# Shaping a nanobody against a maturase-domain protein

The target is a group II intron maturase-specific domain-containing protein from Turicimonas muris, possibly just one domain of it. The site spans helices and loops, mixing hydrophobic side chains with polar ones, including several arginines and lysines.

Target sequence: MFNSARGTSLKTTIERITPVLRGWRNYYRLDTRKKYWSEMDERIRHHLRKLIWIAWKRPKTRERNLIKLGLDPETAWKSSVNGRGAWWNSGQAHMNLAIKNRRFARLGLFYDDLLMKRPLRNRTVGAVRGGRGNPTLYSIICSFFESHF

Starting nanobody (VHH) sequence: QVQLVESVGGLVQPGDSLRLSCAASGPGFENYNMAWFRQVPGKEREFVSHIDRDGYPLYADSVEGRFTISRDSAKRTVYLQMNTLAPEDTAAYYCAADSSAFPFVDEADFYDSWGQGTLVTVSS

Folding the sequences together gives this model.
Amino acid sequence: MFNSARGTSLKTTIERITPVLRGWRNYYRLDTRKKYWSEMDERIRHHLRKLIWIAWKRPKTRERNLIKLGLDPETAWKSSVNGRGAWWNSGQAHMNLAIKNRRFARLGLFYDDLLMKRPLRNRTVGAVRGGRGNPTLYSIICSFFESHF
Amino acid sequence: QVQLVESVGGLVQPGDSLRLSCAASGPGFENYNMAWFRQVPGKEREFVSHIDRDGYPLYADSVEGRFTISRDSAKRTVYLQMNTLAPEDTAAYYCAADSSAFPFVDEADFYDSWGQGTLVTVSS
Repeated sequence: MFNSARGTSLKTTIERITPVLRGWRNYYRLDTRKKYWSEMDERIRHHLRKLIWIAWKRPKTRERNLIKLGLDPETAWKSSVNGRGAWWNSGQAHMNLAIKNRRFARLGLFYDDLLMKRPLRNRTVGAVRGGRGNPTLYSIICSFFESHF
Repeated sequence: QVQLVESVGGLVQPGDSLRLSCAASGPGFENYNMAWFRQVPGKEREFVSHIDRDGYPLYADSVEGRFTISRDSAKRTVYLQMNTLAPEDTAAYYCAADSSAFPFVDEADFYDSWGQGTLVTVSS
């Protein structure tokens, strides 16, 4: 269904998953649970960064794309050859710096629900201290990405 | 490195249609995502449309509903059908290709392969 290994754009991927994400918001009442909403955002971004990393496939492609995304050449090289897996790499500083949270927001990830109703500052505060994550929600998100990507 | 050659553009009237093609030479056409950009003198290149190697299209808001991108693997060619043309569509149109799976397909700086461009003029 979702063809991450073929270089599908991040915008297209976000458009395709958005109906599912809105369904989860409604079903699990995330619009009344801002802590879990923020945690869901973070987990979704991690999965999306993982899809991008996988689509790059080769260390040279990863190094080159990281440089194009603004990383210094040494960091890009070290990141591309570290021998770690896709989940680990997609959660690290090199992928978070390369594909910042605001890039996802500008492409419409949670645009209606996060940017129009609450300031980004409140979203950051809402994720602090009590944000250990909802294990059930993380399992649902993981199952979705594993079954569809 | 893939080489891209756009068809000849043209001079048309408002409301007319025009079809551009972009022929790719070199191996590996099946591995490329393809895009069209356009440029008015004095401005940066503007994203028009993108089509991934599976044929899934993406359009800029300004052209969605009027333009259609397609690809033909047998002919190694990408097409841009431009309908309901308006003077603001006047520009040099460029074909671009990417095989690196870059996630931000609407940003010109991330494409390594470009055609030479073809001029489309919509009279006012």

All structures, and all verdicts on whether binding rises, falls or holds, are computed rather than measured. Numbering runs sequentially along each chain, not by an antibody scheme. Every mutation is in one of the binder's complementarity-determining regions (CDRs), and each variant is built on and compared with the template, the best design so far.

## Leu58Val/Phe102Leu

Q: What follows from smaller hydrophobic side chains in CDR2 and CDR3, Leu58Val/Phe102Leu?

A: Predicted affinity decreases sharply, so the starting design remains the template. Binder Leu58 rests against target Lys11, whereas valine only grazes Ser9 and Thr12. Binder Leu102 keeps the phenylalanine's contacts with target Asn65 and Lys68 but misses Leu69. The pose also shifts, suggesting that the smaller pair seats the nanobody less well.

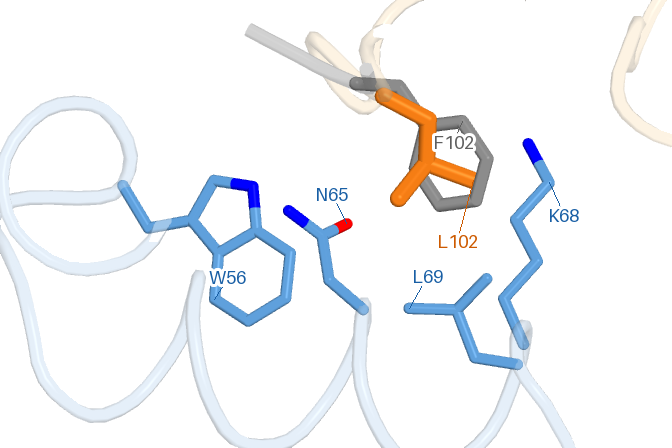
Phe102Leu near target Trp56, Asn65, Lys68 and Leu69, with the old side chain gray, the new one orange and target residues blue. Each close-up shows one of several predicted models, with close polar atoms joined by dashes; the description keeps to bonds found in a majority of the models.

## Asp52Glu/Asp54Lys

Q: How does Asp52Glu/Asp54Lys, lengthening one CDR2 acid and reversing another's charge, fare?

A: It is predicted to bind far worse and is dropped. Binder Asp52 only brushes target Thr8, while glutamate packs there and hydrogen-bonds to Ser9 and Thr12. However, binder Lys54 forfeits the aspartate's hydrogen bond to target Asn3 and salt bridge to Arg6, and CDR3 loses backbone hydrogen bonds. These losses apparently outweigh the gains.

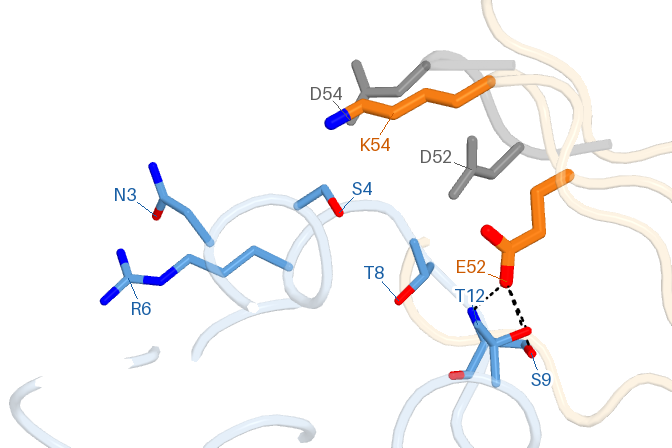
Asp52Glu/Asp54Lys with target Asn3, Arg6, Thr8, Ser9 and Thr12.

## Leu58Ile/Phe104Val

Q: What do the beta-branched side chains of Leu58Ile/Phe104Val do?

A: They are predicted to weaken binding greatly, and the template stands. Binder Leu58 normally meets target Lys11, while Phe104 in CDR3 nestles among target Leu10, Leu69, Ile99, Arg103 and Leu107. Valine may be too small for that largely hydrophobic patch, but the variant cannot be placed reliably.

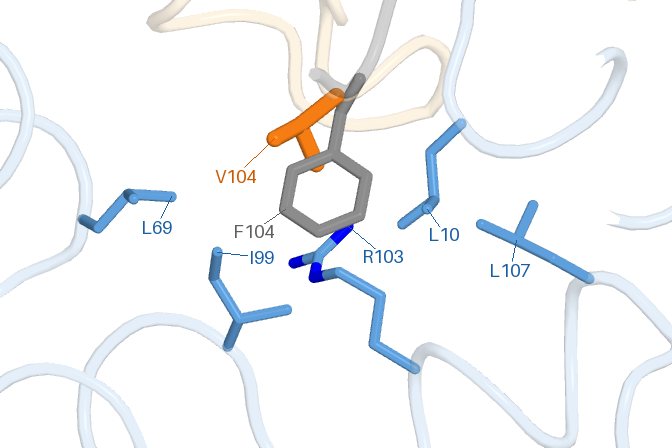
Phe104Val with target Leu10, Leu69, Ile99, Arg103 and Leu107.

## Ala101Phe/Pro103Phe

Q: How does adding aromatic rings to CDR3 through Ala101Phe/Pro103Phe turn out?

A: The variant is far inferior by the score and is discarded. In the template, binder Ala101 and Pro103 lie against target Ile52, Ala55 and Trp56, with their backbones hydrogen-bonded to Trp56 and Leu10, respectively. No dependable pose emerges; added bulk or the loss of proline's rigidity could disturb this close fit.

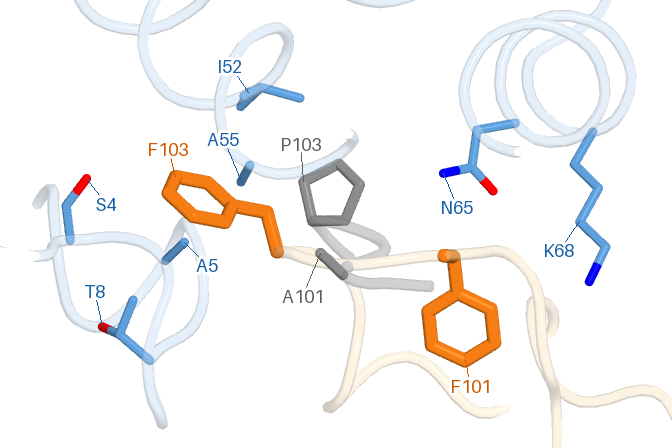
Ala101Phe/Pro103Phe with target Thr8, Ile52, Ala55, Asn65 and Lys68.

## Phe102Met/Phe104Glu

Q: What happens when Phe102Met/Phe104Glu replaces two CDR3 rings?

A: The pair is predicted to be severely damaging and is not kept. The original rings cover target Leu69 and its neighbors. The new arrangement is uncertain, but burying a charged glutamate among leucines and isoleucine would probably be costly.

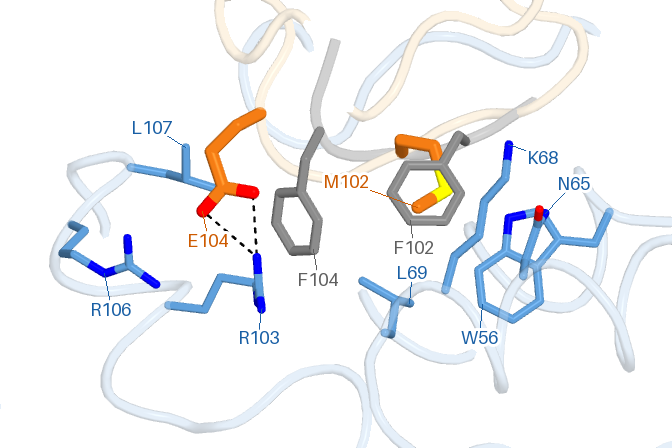
Phe102Met/Phe104Glu with target Asn65, Lys68, Leu69, Arg103 and Leu107.

## Tyr56Gln/Val105Lys

Q: Does the more polar combination Tyr56Gln/Val105Lys help or hurt?

A: Predicted affinity decreases steeply, leaving the template unchanged. Binder Tyr56 in CDR2 leans on target Arg16, and binder Val105 in CDR3 on target Ser9. A lysine may be unwelcome on this basic surface, though there is no trustworthy pose to confirm it.

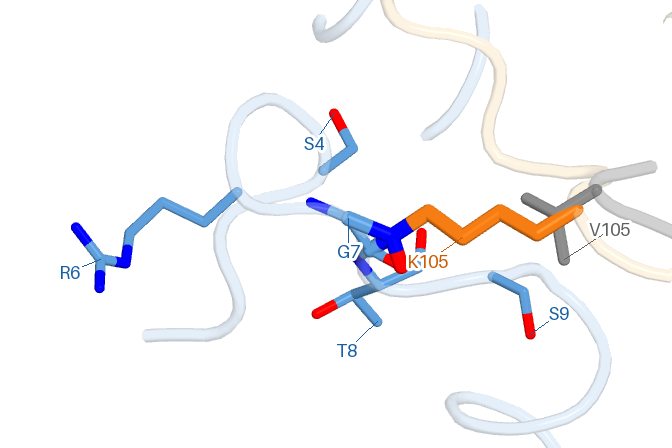
Val105Lys with target Arg6, Gly7, Thr8 and Ser9.

## Ser100Gly/Phe104Tyr

Q: Ser100Gly/Phe104Tyr removes one CDR3 hydroxyl and adds another; what results?

A: The variant is predicted to bind much worse and is set aside. Binder Ser100 hydrogen-bonds to target Asn65 through its backbone, which glycine could also do. Glycine may loosen the loop, however, or tyrosine's hydroxyl may suit the hydrophobic surroundings of binder Phe104 poorly. The variant's placement is too uncertain to tell.

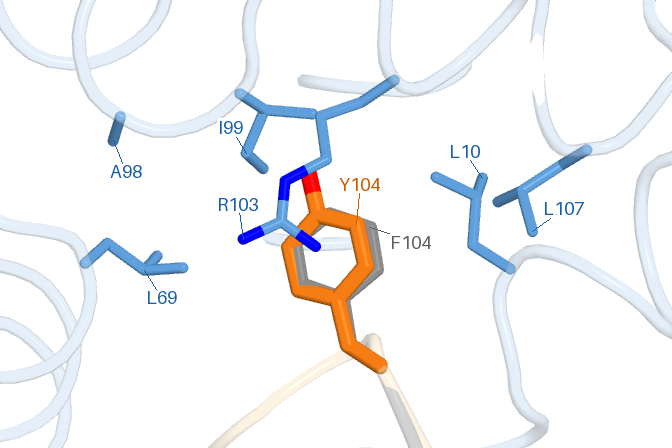
Phe104Tyr, overlaid on the template's pose, with target Leu10, Leu69, Ile99, Arg103 and Leu107.

## Asp52Ser/Asp112Thr

Q: What comes of trading two acids for hydroxyl side chains in Asp52Ser/Asp112Thr?

A: This is predicted to weaken binding markedly, so both aspartates stay. Binder Asp52 has little target contact, but Asp112 in CDR3 forms salt bridges with target Arg64 and Lys68. Neutral threonine cannot replace that charge pairing, a plausible cause in the absence of a reliable structure.

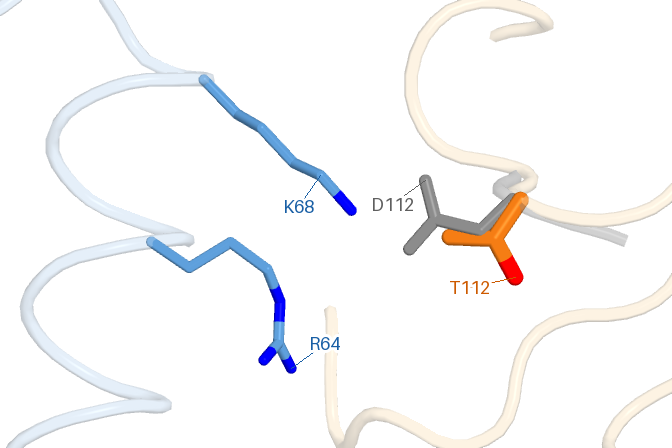
Asp112Thr with target Arg64 and Lys68.

## Asp54Gln/Asp112Gln

Q: How do the neutral amides of Asp54Gln/Asp112Gln compare with the acids?

A: The variant is inferior by the score and is not carried forward. The binder's salt bridges to target Arg6, Arg64 and Lys68 and its hydrogen bond to Asn3 give way to glancing contacts at most. This suggests that negative charge matters at one or both positions.

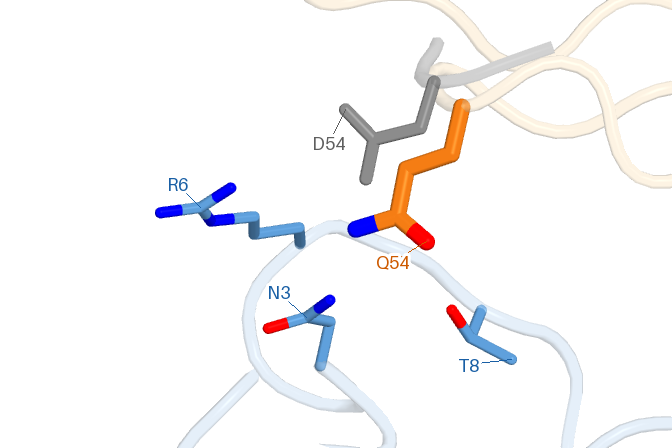
Asp54Gln with target Asn3, Arg6 and Thr8.

## Arg53Asp/Phe102Asn

Q: What is the effect of Arg53Asp/Phe102Asn, a CDR2 charge reversal plus a small CDR3 amide?

A: Predicted affinity decreases greatly, and the template holds. Binder Arg53 lies against target Arg6, where an acid might seem attractive. Yet asparagine offers much less surface than binder Phe102 spreads over target Asn65, Lys68 and Leu69. With the pose unresolved, neither mutation can be singled out.

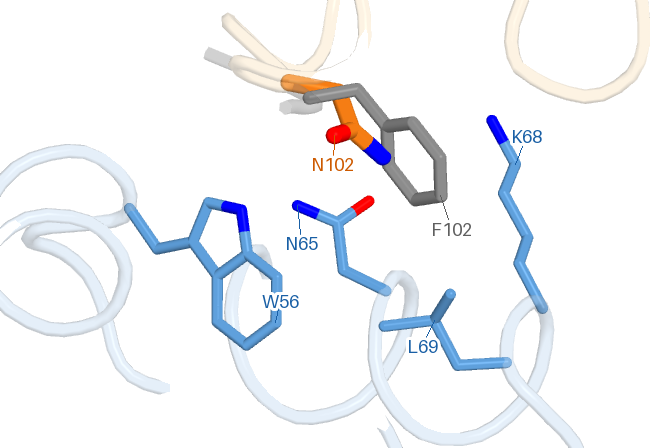
Phe102Asn with target Trp56, Asn65, Lys68 and Leu69.

## Arg53Leu/Phe110Ile

Q: How do aliphatic replacements in CDR2 and CDR3, Arg53Leu/Phe110Ile, fare?

A: They are predicted to strengthen binding, and this variant becomes the template. Binder Leu53 still lies against target Arg6 and adds a backbone hydrogen bond to it, while binder Tyr56 gains a hydrogen bond to target Glu15.

At target Lys68, the packing and backbone hydrogen bond of binder Phe110 dwindle to a light touch from isoleucine, and binder Asp112 loses its salt bridge. Relieving repulsion between the two arginines may outweigh these losses, although neither mutation is tested alone.

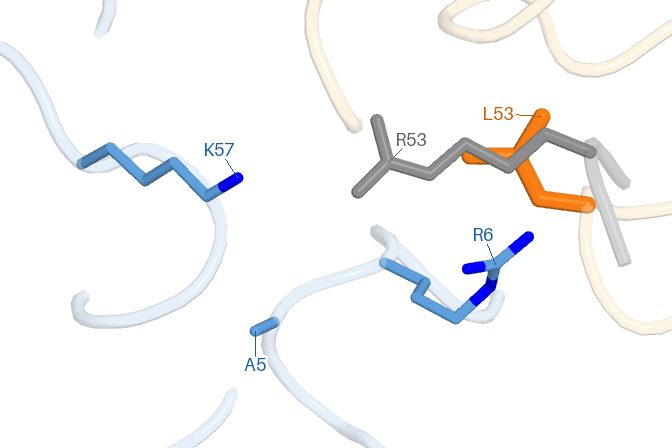
Arg53Leu with target Ala5, Arg6 and Lys57.

## Asn33Gln/Phe102Tyr

Q: What does Asn33Gln/Phe102Tyr, a longer CDR1 amide plus a hydroxyl on a CDR3 ring, do?

A: The variant is superior by the score and takes over as the template. Binder Asn33 hydrogen-bonds to the backbone of target Gly7, whereas glutamine finds no lasting partner. Binder Tyr102 preserves the ring's contacts with target Asn65, Lys68 and Leu69, consistent with an aromatic preference there. The contacts do not explain the improvement itself.

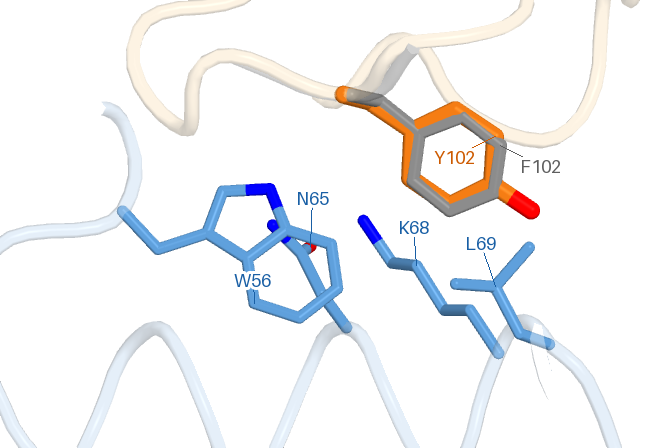
Phe102Tyr with target Trp56, Asn65, Lys68 and Leu69.

## Tyr56Phe/Ala101Ile

Q: Where does the more hydrophobic pair Tyr56Phe/Ala101Ile lead?

A: It is predicted to bind worse and is not adopted. Binder Phe56 settles against target Thr12 and Arg16, which tyrosine only skims in this template. Binder Ile101 keeps the backbone hydrogen bond to target Trp56 but loses alanine's contact with Ala55. Nearby, binder Pro103 loses its backbone hydrogen bond to target Leu10, so the added bulk may nudge CDR3 out of place.

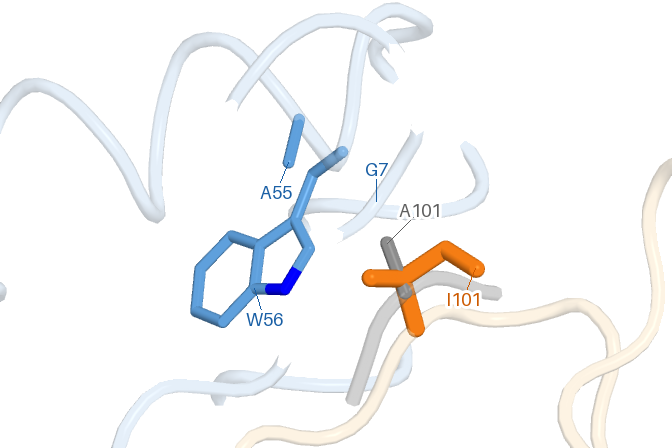
Ala101Ile with target Gly7, Ala55 and Trp56.

## Tyr56Glu/Leu58Ala

Q: What happens when Tyr56Glu/Leu58Ala adds an acid to CDR2 and trims a nearby side chain?

A: The change is predicted to be highly damaging, and the template is retained. Binder Glu56 turns a faint contact with target Arg16 into packing and a salt bridge. Binder Ala58, however, loses leucine's contact with target Lys11 and scarcely reaches Thr12. The new charge pair seemingly cannot make up for the lost hydrophobic surface.

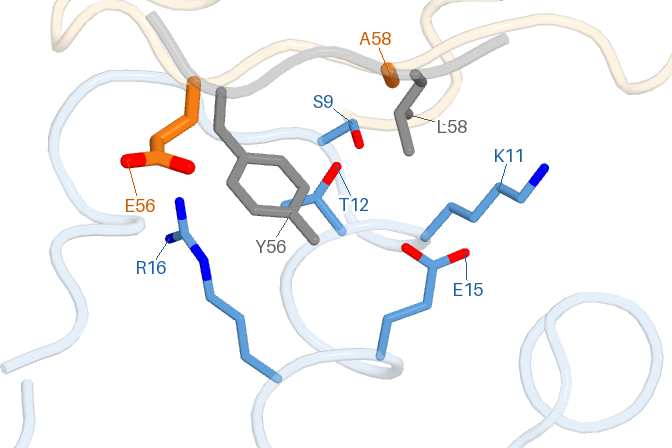
Tyr56Glu/Leu58Ala with target Lys11, Thr12, Glu15 and Arg16.

## Leu53Phe/Leu58Tyr

Q: How does exchanging two CDR2 leucines for aromatics, Leu53Phe/Leu58Tyr, compare?

A: By the score it is far inferior, so the leucines remain. They rest against target Arg6 and Lys11, whose long side chains offer aliphatic surface. Larger, rigid rings may fit poorly there, but the modelled pose is too doubtful to show it.

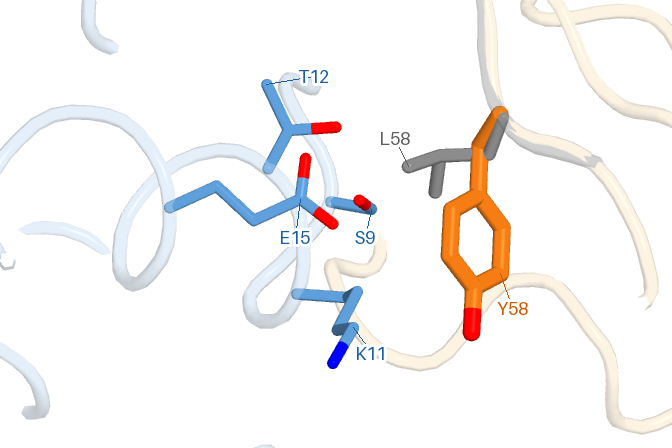
Leu58Tyr, overlaid on the template's pose, with target Ser9, Lys11, Thr12 and Glu15.

## Asp52Arg/Ala101Tyr

Q: What do the larger side chains of Asp52Arg/Ala101Tyr bring?

A: Predicted affinity decreases sharply, and neither is kept. In this template, binder Asp52 hydrogen-bonds to target Thr8 and forms a salt bridge with Arg16, which an arginine would probably repel. Tyrosine may also crowd the spot where binder Ala101 meets target Ala55 and Trp56. No reliable pose is available to check either idea.

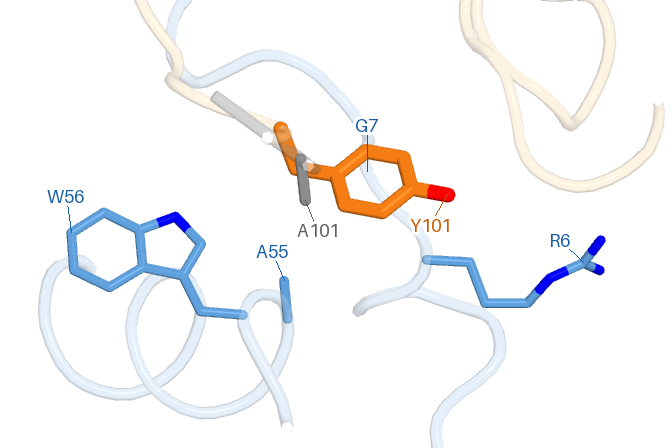
Ala101Tyr, overlaid on the template's pose, with target Arg6, Gly7, Ala55 and Trp56.

## The resulting design

The best design is Asn33Gln/Arg53Leu/Phe102Tyr/Phe110Ile. It is predicted to bind far better than the starting nanobody, and its interface is modelled with confidence.

Final sequence: QVQLVESVGGLVQPGDSLRLSCAASGPGFENYQMAWFRQVPGKEREFVSHIDLDGYPLYADSVEGRFTISRDSAKRTVYLQMNTLAPEDTAAYYCAADSSAYPFVDEADIYDSWGQGTLVTVSS

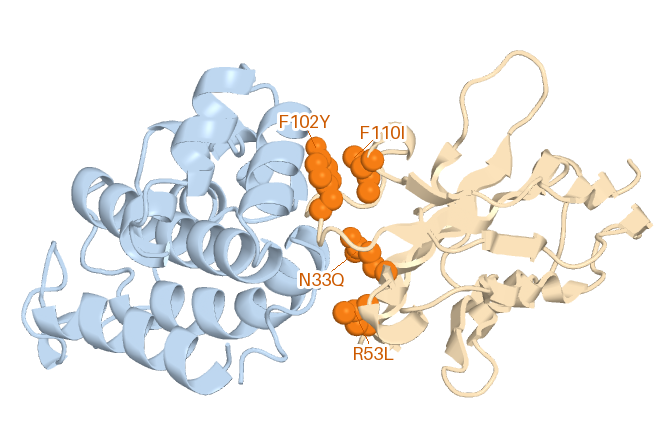
The final complex, with the target pale blue, the binder pale orange and side chains that differ from the start as orange spheres.

## What this target wants from a binder

Because the mutations come in pairs, preferences at single positions are inferences. The predictions favor a closely fitted CDR3 core: small Ala101 against target Ala55, Pro103 against target Ile52, an aromatic at binder position 102 across target Asn65, Lys68 and Leu69, and Phe104 in the patch around target Leu10, Ile99 and Leu107. Backbone hydrogen bonds from binder positions 100, 101, 103 and 110 secure the loop.

Around that core, they favor acids facing the target's basic residues. In the final model, binder Asp52 pairs with target Arg16, Asp54 with target Arg6, Glu107 with target Arg103, and Asp112 with target Arg64 and, once again, Lys68. Leucine suits binder positions 53 and 58, against target Arg6 and Lys11.

The predictions argue against neutralizing or reversing the binder's interface aspartates, enlarging Ala101, removing the ring at 102, or replacing Leu58, Pro103 or Phe104. They also caution against trading established contacts for a new hydrogen bond or salt bridge.